The target is an SCP2 domain-containing protein from Rhodococcus.

Target sequence: MHVTNSTLAVATARLGALTGETPQAEGFRALGIAVRLVIDDSAHVVSLPPERSEAPDVTVALSSSDIVALADGDLGVVQALTQGRLGAQGPIFAAIGFAHVLTTL

Starting nanobody, numbered sequentially like the target: QVQLVESGGGLVQPGGSLRLSCAASGSTSNVVETGWYRQAPGEQRESVASMESDGTTTYADSVKGRFTISRDNAKNTVALQMNSLKPEDTAVYYCHAEVVRNRKLFDYWGQGTQVTVSS

Structure prediction before any mutation:
Amino acid sequence: MHVTNSTLAVATARLGALTGETPQAEGFRALGIAVRLVIDDSAHVVSLPPERSEAPDVTVALSSSDIVALADGDLGVVQALTQGRLGAQGPIFAAIGFAHVLTTL
Amino acid sequence: QVQLVESGGGLVQPGGSLRLSCAASGSTSNVVETGWYRQAPGEQRESVASMESDGTTTYADSVKGRFTISRDNAKNTVALQMNSLKPEDTAVYYCHAEVVRNRKLFDYWGQGTQVTVSS
């Protein structure tokens, strides 16, 4: 339980780079999409960007460990897709684009 | 599996109030979102109010300021307080839950409770 909570905290902290003035946030904004991110091992929801929480373009489901693995370069987007580790409801190419942004963290 | 049972519907005059309640049972730890939808005759079912697992709420524009969603985690219930009711609020109201399992999202629905606003 402690490891799971710690991984969620790390994933959430890494996602923070998408809401500021960082190159990663600029890359995400260039997609022009609103993502409702469901962290499936905790049922925790993160709205990205936060101001578009009522009108997401896509819902994406990932485990907290896979968010960290994408950010650390330990998991590729193609691998996540082929192994069923990237869930999506809505436009799949928006979900794929978001997953690529996660690899820039 | 999640099972949802609504209560609290009825007939009320315009300007009146009702409180709907939804009891959830089963495996509720993976619930991502709970909420209320409504469907009037000849209309599509529409979202009225929702609450994400983190407590964030969203309301349809037509009910903002009049309706309040709330949750009691100890009793596994979600409620919709409906104030200043209008005839346009007449509909069958459905409790909804969204559940995540293994990167997939599933929807569960109650059977619905009728709300009628009429003089």
């Amino acid at each position: 339980m402690h490891v799971t909570n710690s991984t969620l905290a790390v994933a959430t902290a890494r996602l923070g780079a998408l809401t500021g003035e960082t190159p990663q946030a600029e890359g995400f904004r260039a997609l022009g999409i609103a993502v409702r991110l469901v962290i499936d091992d905790s049922a925790h929801v993160v709205s990205l960007p936060p101001e578009r929480s009522e009108a997401p373009d896509v819902t994406v489901a990932l485990s907290s460990s896979d968010i960290v693995a994408l950010a650390d370069g330990d998991l590729g987007v193609v691998q996540a897709l082929t192994q069923g580790r990237l869930g999506a409801q809505g436009p799949i190419f928006a979900a794929i684009g978001f997953a690529h942004v996660l690899t820039t963290l | 599996q999640v099972q949802l049972v609504e209560s609290g519907g009825g007939l009320v005059q315009p300007g009146g109030s009702l409180r709907l309640s939804c009891a959830a049972s089963g495996s509720t730890s993976n619930v991502v979102e709970t909420g209320w939808y409504r469907q009037a005759p000849g209309e599509q079912r529409e979202s009225v109010a929702s609450m994400e697992s983190d407590g964030t709420t969203t309301y349809a524009d037509s009910v903002k300021g009049r309706f309040t969603i709330s949750r009691d985690n100890a009793k596994n219930t979600v409620a919709l307080q409906m104030n200043s009711l209008k005839p346009e609020d007449t509909a069958v109201y459905y409790c909804h839950a969204e559940v995540v399992r293994n990167r997939k999202l599933f929807d569960y629905w109650g059977q619905g409770t009728q709300v009628t606003v009429s003089s």

All structures and effects on binding are computed rather than measured, with each outcome reflecting how a structure prediction model scores the interface.

What do the substitutions E98Q and N102G do together in the nanobody's CDR3? They give a poorer predicted binder, so the starting design remains the current lead. E98 forms a salt bridge with target R36, whereas neutral Q98 hydrogen-bonds to target R36 and Q89. Position 102 only grazes target D40 either way, and binder V32 loses contact with target V38. Losing the charge pair or loosening the loop with glycine could each be responsible.

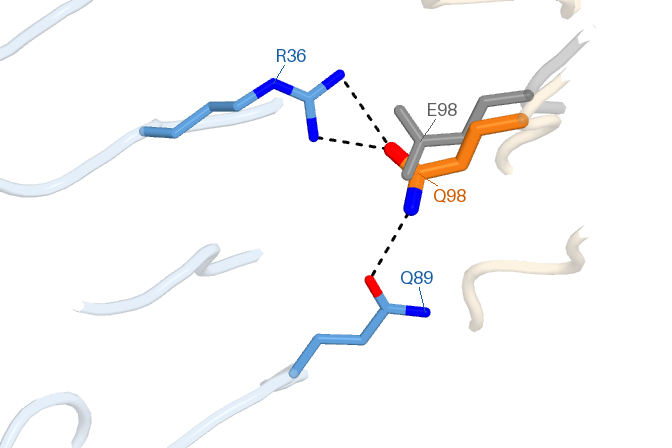
E98Q beside target R36 and Q89, with the old side chain gray, the new one orange and target residues blue. Here and below, any dashes link polar atoms that lie close in one sampled model; the discussion ignores those that don't recur across predictions.

How does the design fare with E98R and L105S, both in CDR3? It is far less likely to bind, by the model, and both are dropped. No reliable pose emerges, so the new contacts are unknown. Arginine would put a positive charge where E98 pairs with target R36, and serine would remove the hydrophobic bulk that L105 rests against target T59 and Q89.

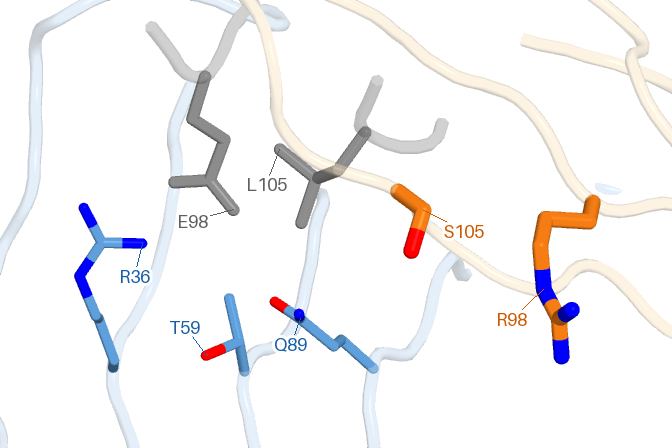
L105S and E98R with target R36, T59 and Q89.

What follows from R101V alone? The score is about level, and the substitution is not adopted. Neither arginine nor valine at this CDR3 position keeps a steady contact with the target, which probably explains why such different side chains are interchangeable.

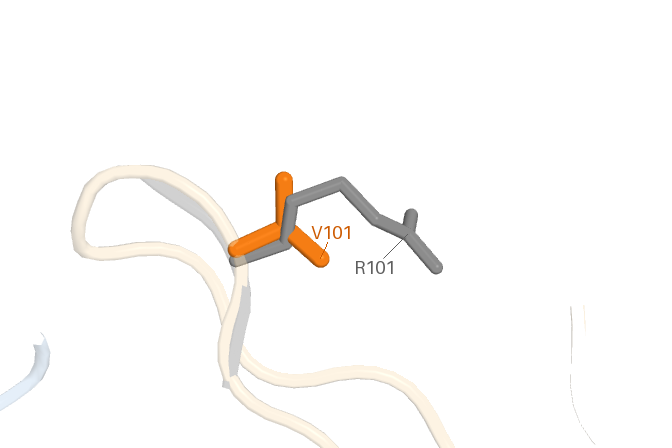
R101V, with no target residue near enough to draw.

What is the effect of S53L in CDR2? The variant is expected to be a much weaker binder and is discarded. Binder S53 hydrogen-bonds to the backbone of target A43, in a strand. Leucine's side chain cannot make that bond and may be too large for the space, though the model finds no dependable pose to confirm this.

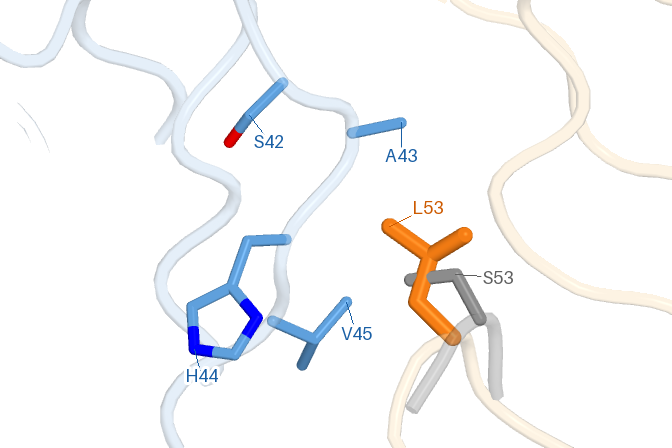
S53L laid onto the earlier design's pose, with target S42, A43, H44 and V45.

What happens when V32I in CDR1 is combined with L105F? Predicted binding is essentially unchanged, and the starting design stays. I32 keeps valine's contacts with target V38 and A43 and adds V45. F105 keeps leucine's contacts with target T59 and Q89 and adds A61 and A88. Elsewhere, binder E52 settles against target R36 and binder R103 against L86, while binder V100 leaves A43. The wider contact brings no net gain.

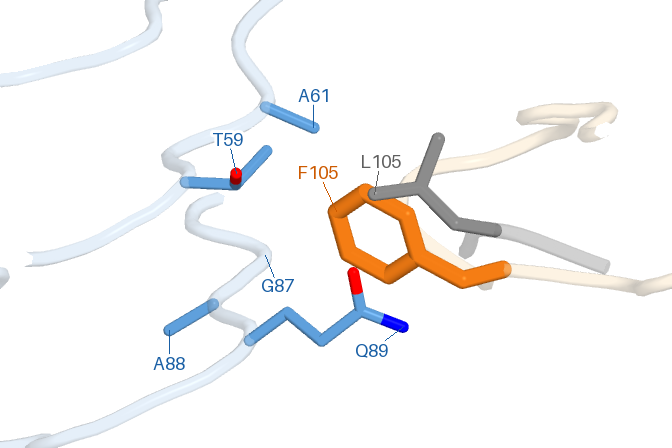
L105F with target T59, A61, G87, A88 and Q89.

And L105F by itself? It is superior by the score and becomes the current lead. The ring extends beyond leucine's reach to lie across target T59, A61, G87, A88 and Q89, where small strand residues plausibly suit a broad, flat side chain. Binder N102 gains a backbone hydrogen bond to target D40 and binder R103 reaches L86, although binder V32 and V100 lose V38 and A43, respectively. The comparison suggests that V32I offsets this benefit in the previous trial.

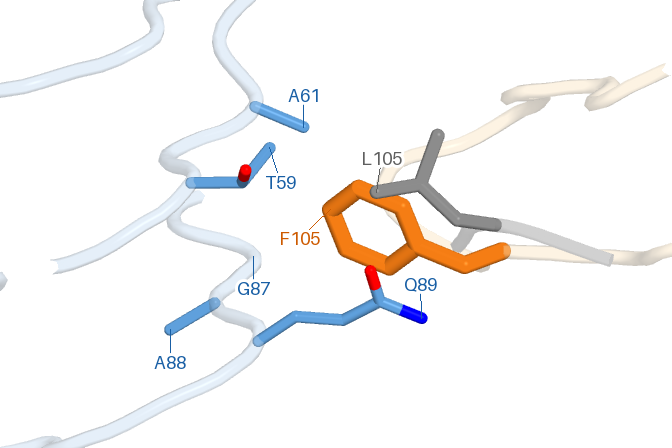
L105F against target T59, A61, G87, A88 and Q89.

Where do V32I and R101W take the current lead? They make it a weaker predicted binder, and neither is kept. I32 adds target V38 to valine's contact with A43, but binder E52 loses target V45. W101, like arginine, only brushes target D40. Isoleucine again fails to accompany a gain, though tryptophan may share the blame.

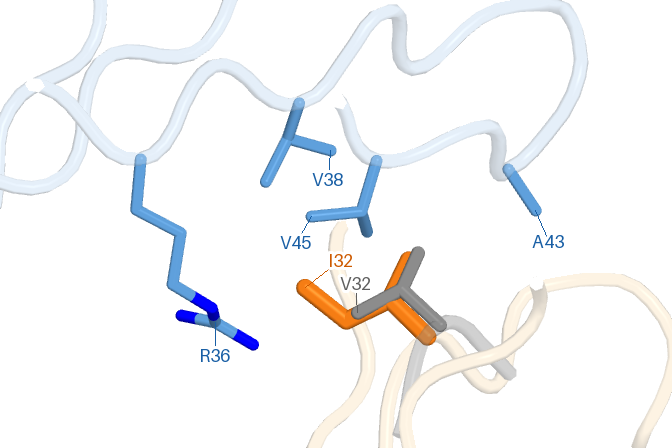
V32I with target R36, V38, A43 and V45.

What comes of pairing E33T in CDR1 with E98Q? The design is about as likely to bind, by the model, so the current lead stands. E33 is only marginally in contact with target R36, while T33 hydrogen-bonds to it. Q98 again trades the R36 salt bridge for hydrogen bonds to target R36 and Q89. This polar network may make up for the missing charge pair.

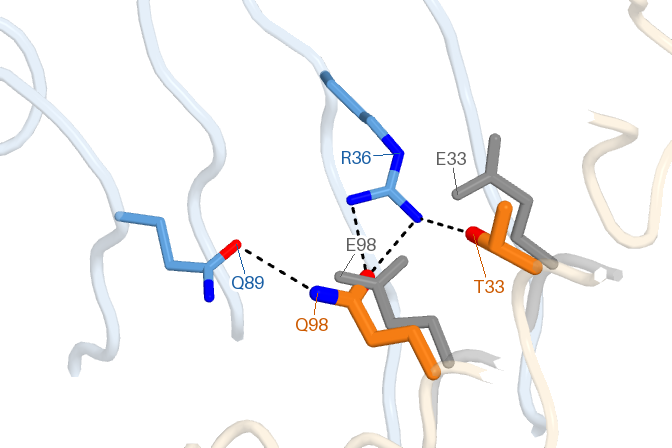
E98Q and E33T with target R36 and Q89.

How do the CDR3 substitutions R103K and F105Y compare with the current lead? The pair is far inferior by the score and is set aside. K103 retains the salt bridge to target D40, but loses arginine's backbone hydrogen bond to it and the contacts with target L62 and L86. Y105 keeps target T59 and Q89 and picks up V38, while giving up A61, G87 and A88. Binder N102 also loses its bond to D40. Conservative as both changes look, together they appear to unsettle the loop.

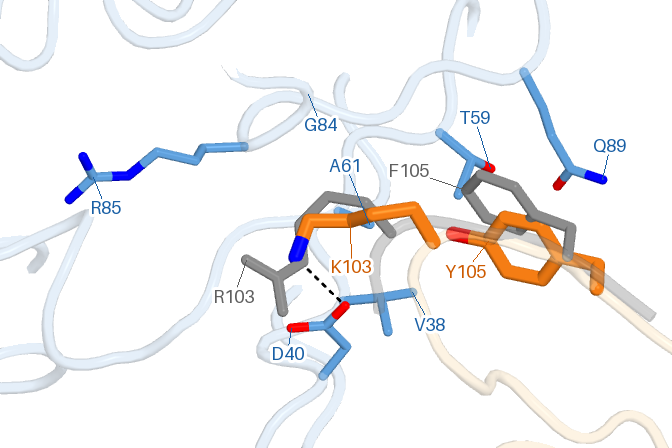
R103K and F105Y with target V38, D40, T59, A61, G84, R85 and Q89.

What does F105Y do alone? It yields a poorer predicted binder, and F105 stays. Tyrosine hydrogen-bonds to the backbone of target T59 and A61, but its packing shrinks to T59, A88 and Q89. The new bonds apparently do not repay the loss of phenylalanine's nonpolar fit. This drop is smaller than the previous one, implying that R103K carries its own cost there.

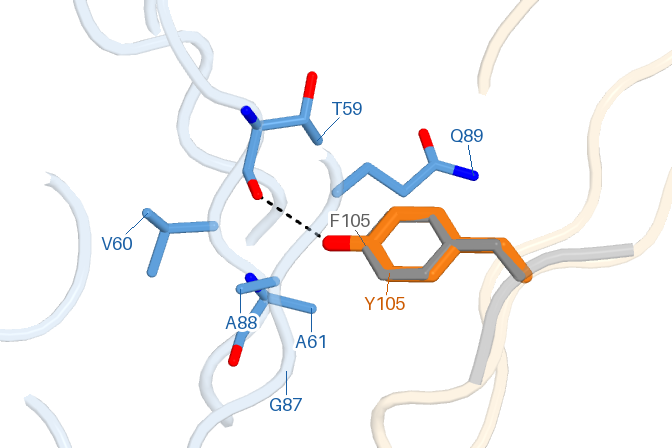
F105Y with target T59, V60, A61, G87, A88 and Q89.

What changes with E52Q in CDR2 plus R101N? Expected binding strength hardly moves, and the current lead is retained. Q52 replaces the salt bridge and packing with target R36 by a hydrogen bond, and still rests against target V45. Position 101 stays at the fringe of target D40. A neutral polar partner for R36 seems adequate here, with binder E98 still supplying a charge.

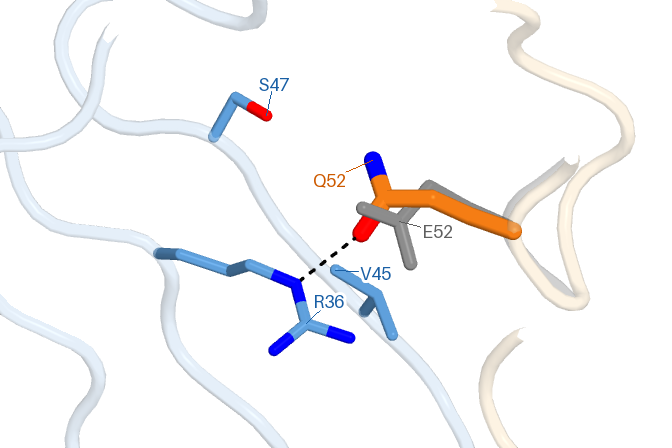
E52Q with target R36, V45 and S47.

How does D54S in CDR2 turn out? It is roughly equal by the score and is not carried forward. Both aspartate and serine merely skim target V45. Binder R103 gains a hydrogen bond to target S63, while binder E52 loses V45. Simply removing the negative charge at position 54 seems to achieve little.

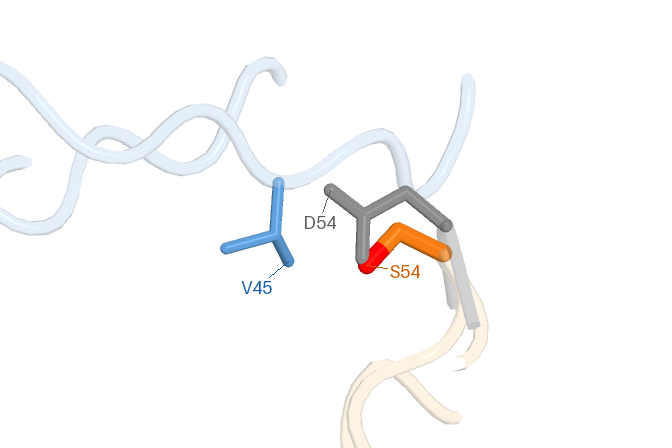
D54S beside target V45.

What is the result of E33Q in CDR1 together with T56N in CDR2? The design is more likely to bind, by the model, and takes over as the current lead with both substitutions. Q33 remains in only faint contact with target R36. N56 lightly touches target S47 as well as target S53, which threonine also skirts. These contacts do not explain the gain, and neither substitution can be credited alone.

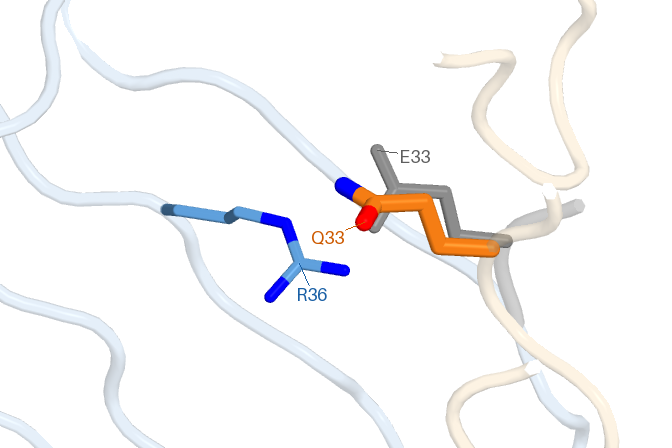
E33Q beside target R36.

What about E98I with R101L? This is a far poorer predicted binder, and the current lead holds. I98 has no steady target contact in place of the salt bridge to target R36. L101 stays peripheral to target D40, and binder N102 loses its backbone bond to that residue. Since position 101 tolerates other changes, the likelier cause is a hydrocarbon side chain where R36 needs a polar partner.

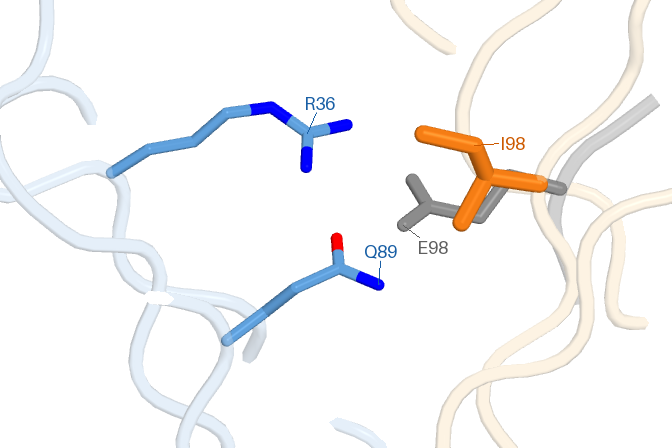
E98I with target R36 and Q89.

How does the model judge N56F and E98M together? The variant is expected to be a weaker binder and is not taken up. F56 lies against target R52, S53 and E54, making fuller contact than asparagine, but M98 only glances off target R36 and Q89. Binder V32 shifts from target A43 to R36, V38 and V45, binder E52 stops packing against R36, and binder S53 loses its bond to the A43 backbone. The added nonpolar contact may not compensate for the lost polar anchors.

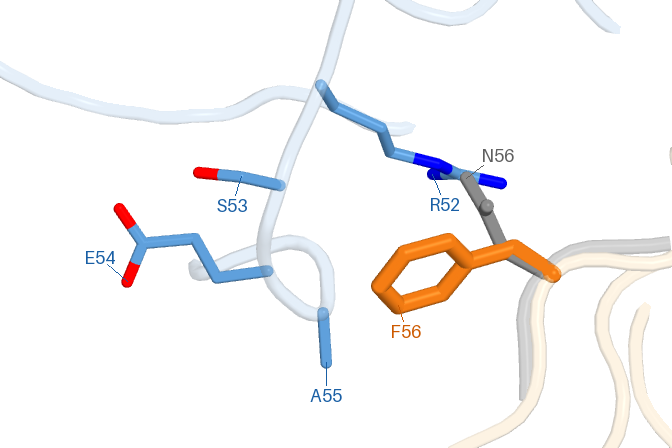
N56F, with the old binder laid onto the new pose, beside target R52, S53, E54 and A55.

What do D54N and R101V do in combination? They produce a better predicted binder, which becomes the current lead with both retained. Where D54 hardly reaches target V45, N54 rests against it and hydrogen-bonds to its backbone. V101 remains marginal to target D40, and binder R103 loses some packing there. R101V alone is neutral in the starting design, so N54 is the likelier source of the gain. Its amide can donate a hydrogen bond, unlike a carboxylate, and reaches farther than serine.

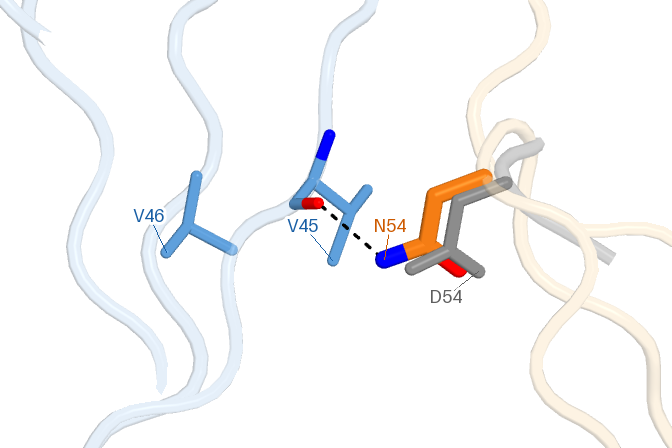
D54N with target V45 and V46.

Where does F105Q leave the design? It is inferior by the score, so phenylalanine is kept. The ring covers target T59, A61, A88 and Q89, whereas glutamine makes only slight contact with Q89. A flexible polar side chain seems a poor match for this patch.

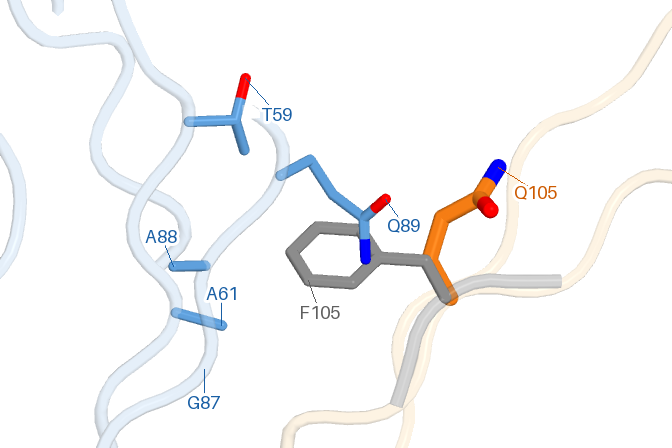
F105Q with target T59, A61, G87, A88 and Q89.

What happens with V31I in CDR1 and F105L? The design is less likely to bind, by the model, and the current lead is unchanged. Position 31 just grazes target A43 either way, while L105 retains only target Q89 from the ring's footprint. Binder S53 gains a hydrogen bond to the target V45 backbone and binder V100 regains A43, but binder N102 loses its bond to D40 and binder R103 leaves L86. Those losses reverse gains seen with L105F, pointing to the missing ring as the probable cause.

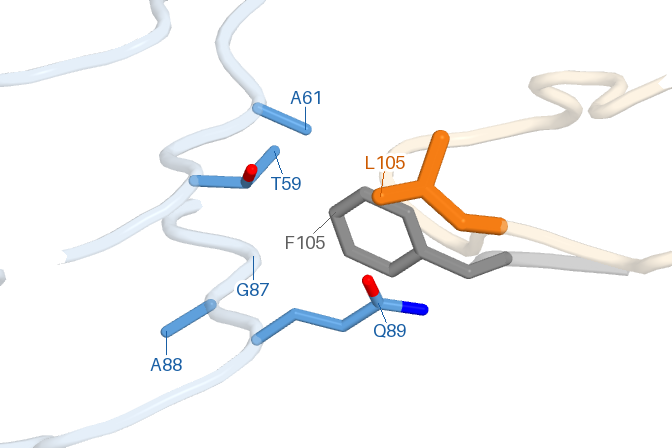
F105L with target T59, A61, G87, A88 and Q89.

The best design overall carries E33Q, D54N, T56N, R101V and L105F. It has a confidently modelled interface and is expected to be a much stronger binder than the starting nanobody.

Final sequence: QVQLVESGGGLVQPGGSLRLSCAASGSTSNVVQTGWYRQAPGEQRESVASMESNGNTTYADSVKGRFTISRDNAKNTVALQMNSLKPEDTAVYYCHAEVVVNRKFFDYWGQGTQVTVSS

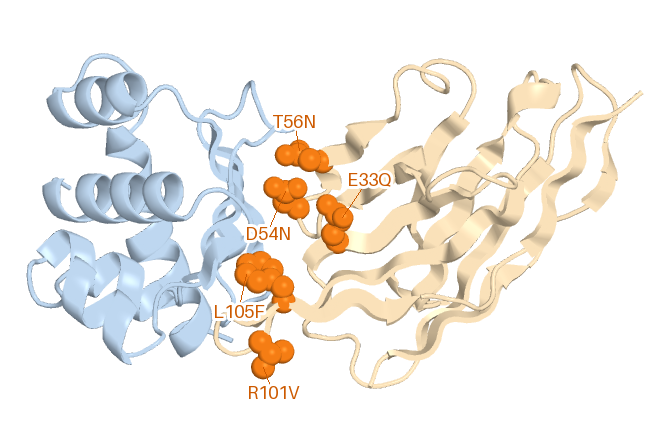
The whole final complex, with the target pale blue, the binder pale orange and side chains that differ from the start as orange spheres.

What does this target want from a binder? In CDR3, the predictions favor phenylalanine at 105 over target T59, A61, A88 and Q89, ahead of leucine, tyrosine or glutamine. They favor arginine at 103, which forms salt bridges with target D40 and D66 and lies along A61, L62 and R85 to G87. Binder N102 adds a backbone bond to D40, and binder V100 covers V38 and D40.

Around target R36, the model prefers polar partners, with glutamates at binder positions 52 and 98 in the best design. Glutamine is tolerated at either in some combinations, but every variant with a hydrophobic or positive residue at 98 is a poorer predicted binder.

Along the target strand from A43 to V45, the predictions favor small hydrogen-bonding side chains, namely serine at binder position 53 and probably asparagine at 54, with binder V32 resting on A43. Binder T58 and framework K64 meet target E54, though neither is varied. Q33 and N56 are favored as a pair, and position 101 appears permissive. The predictions argue against leucine at 53, lysine at 103 and extra bulk at 32, and against assuming that more contact means a stronger binder.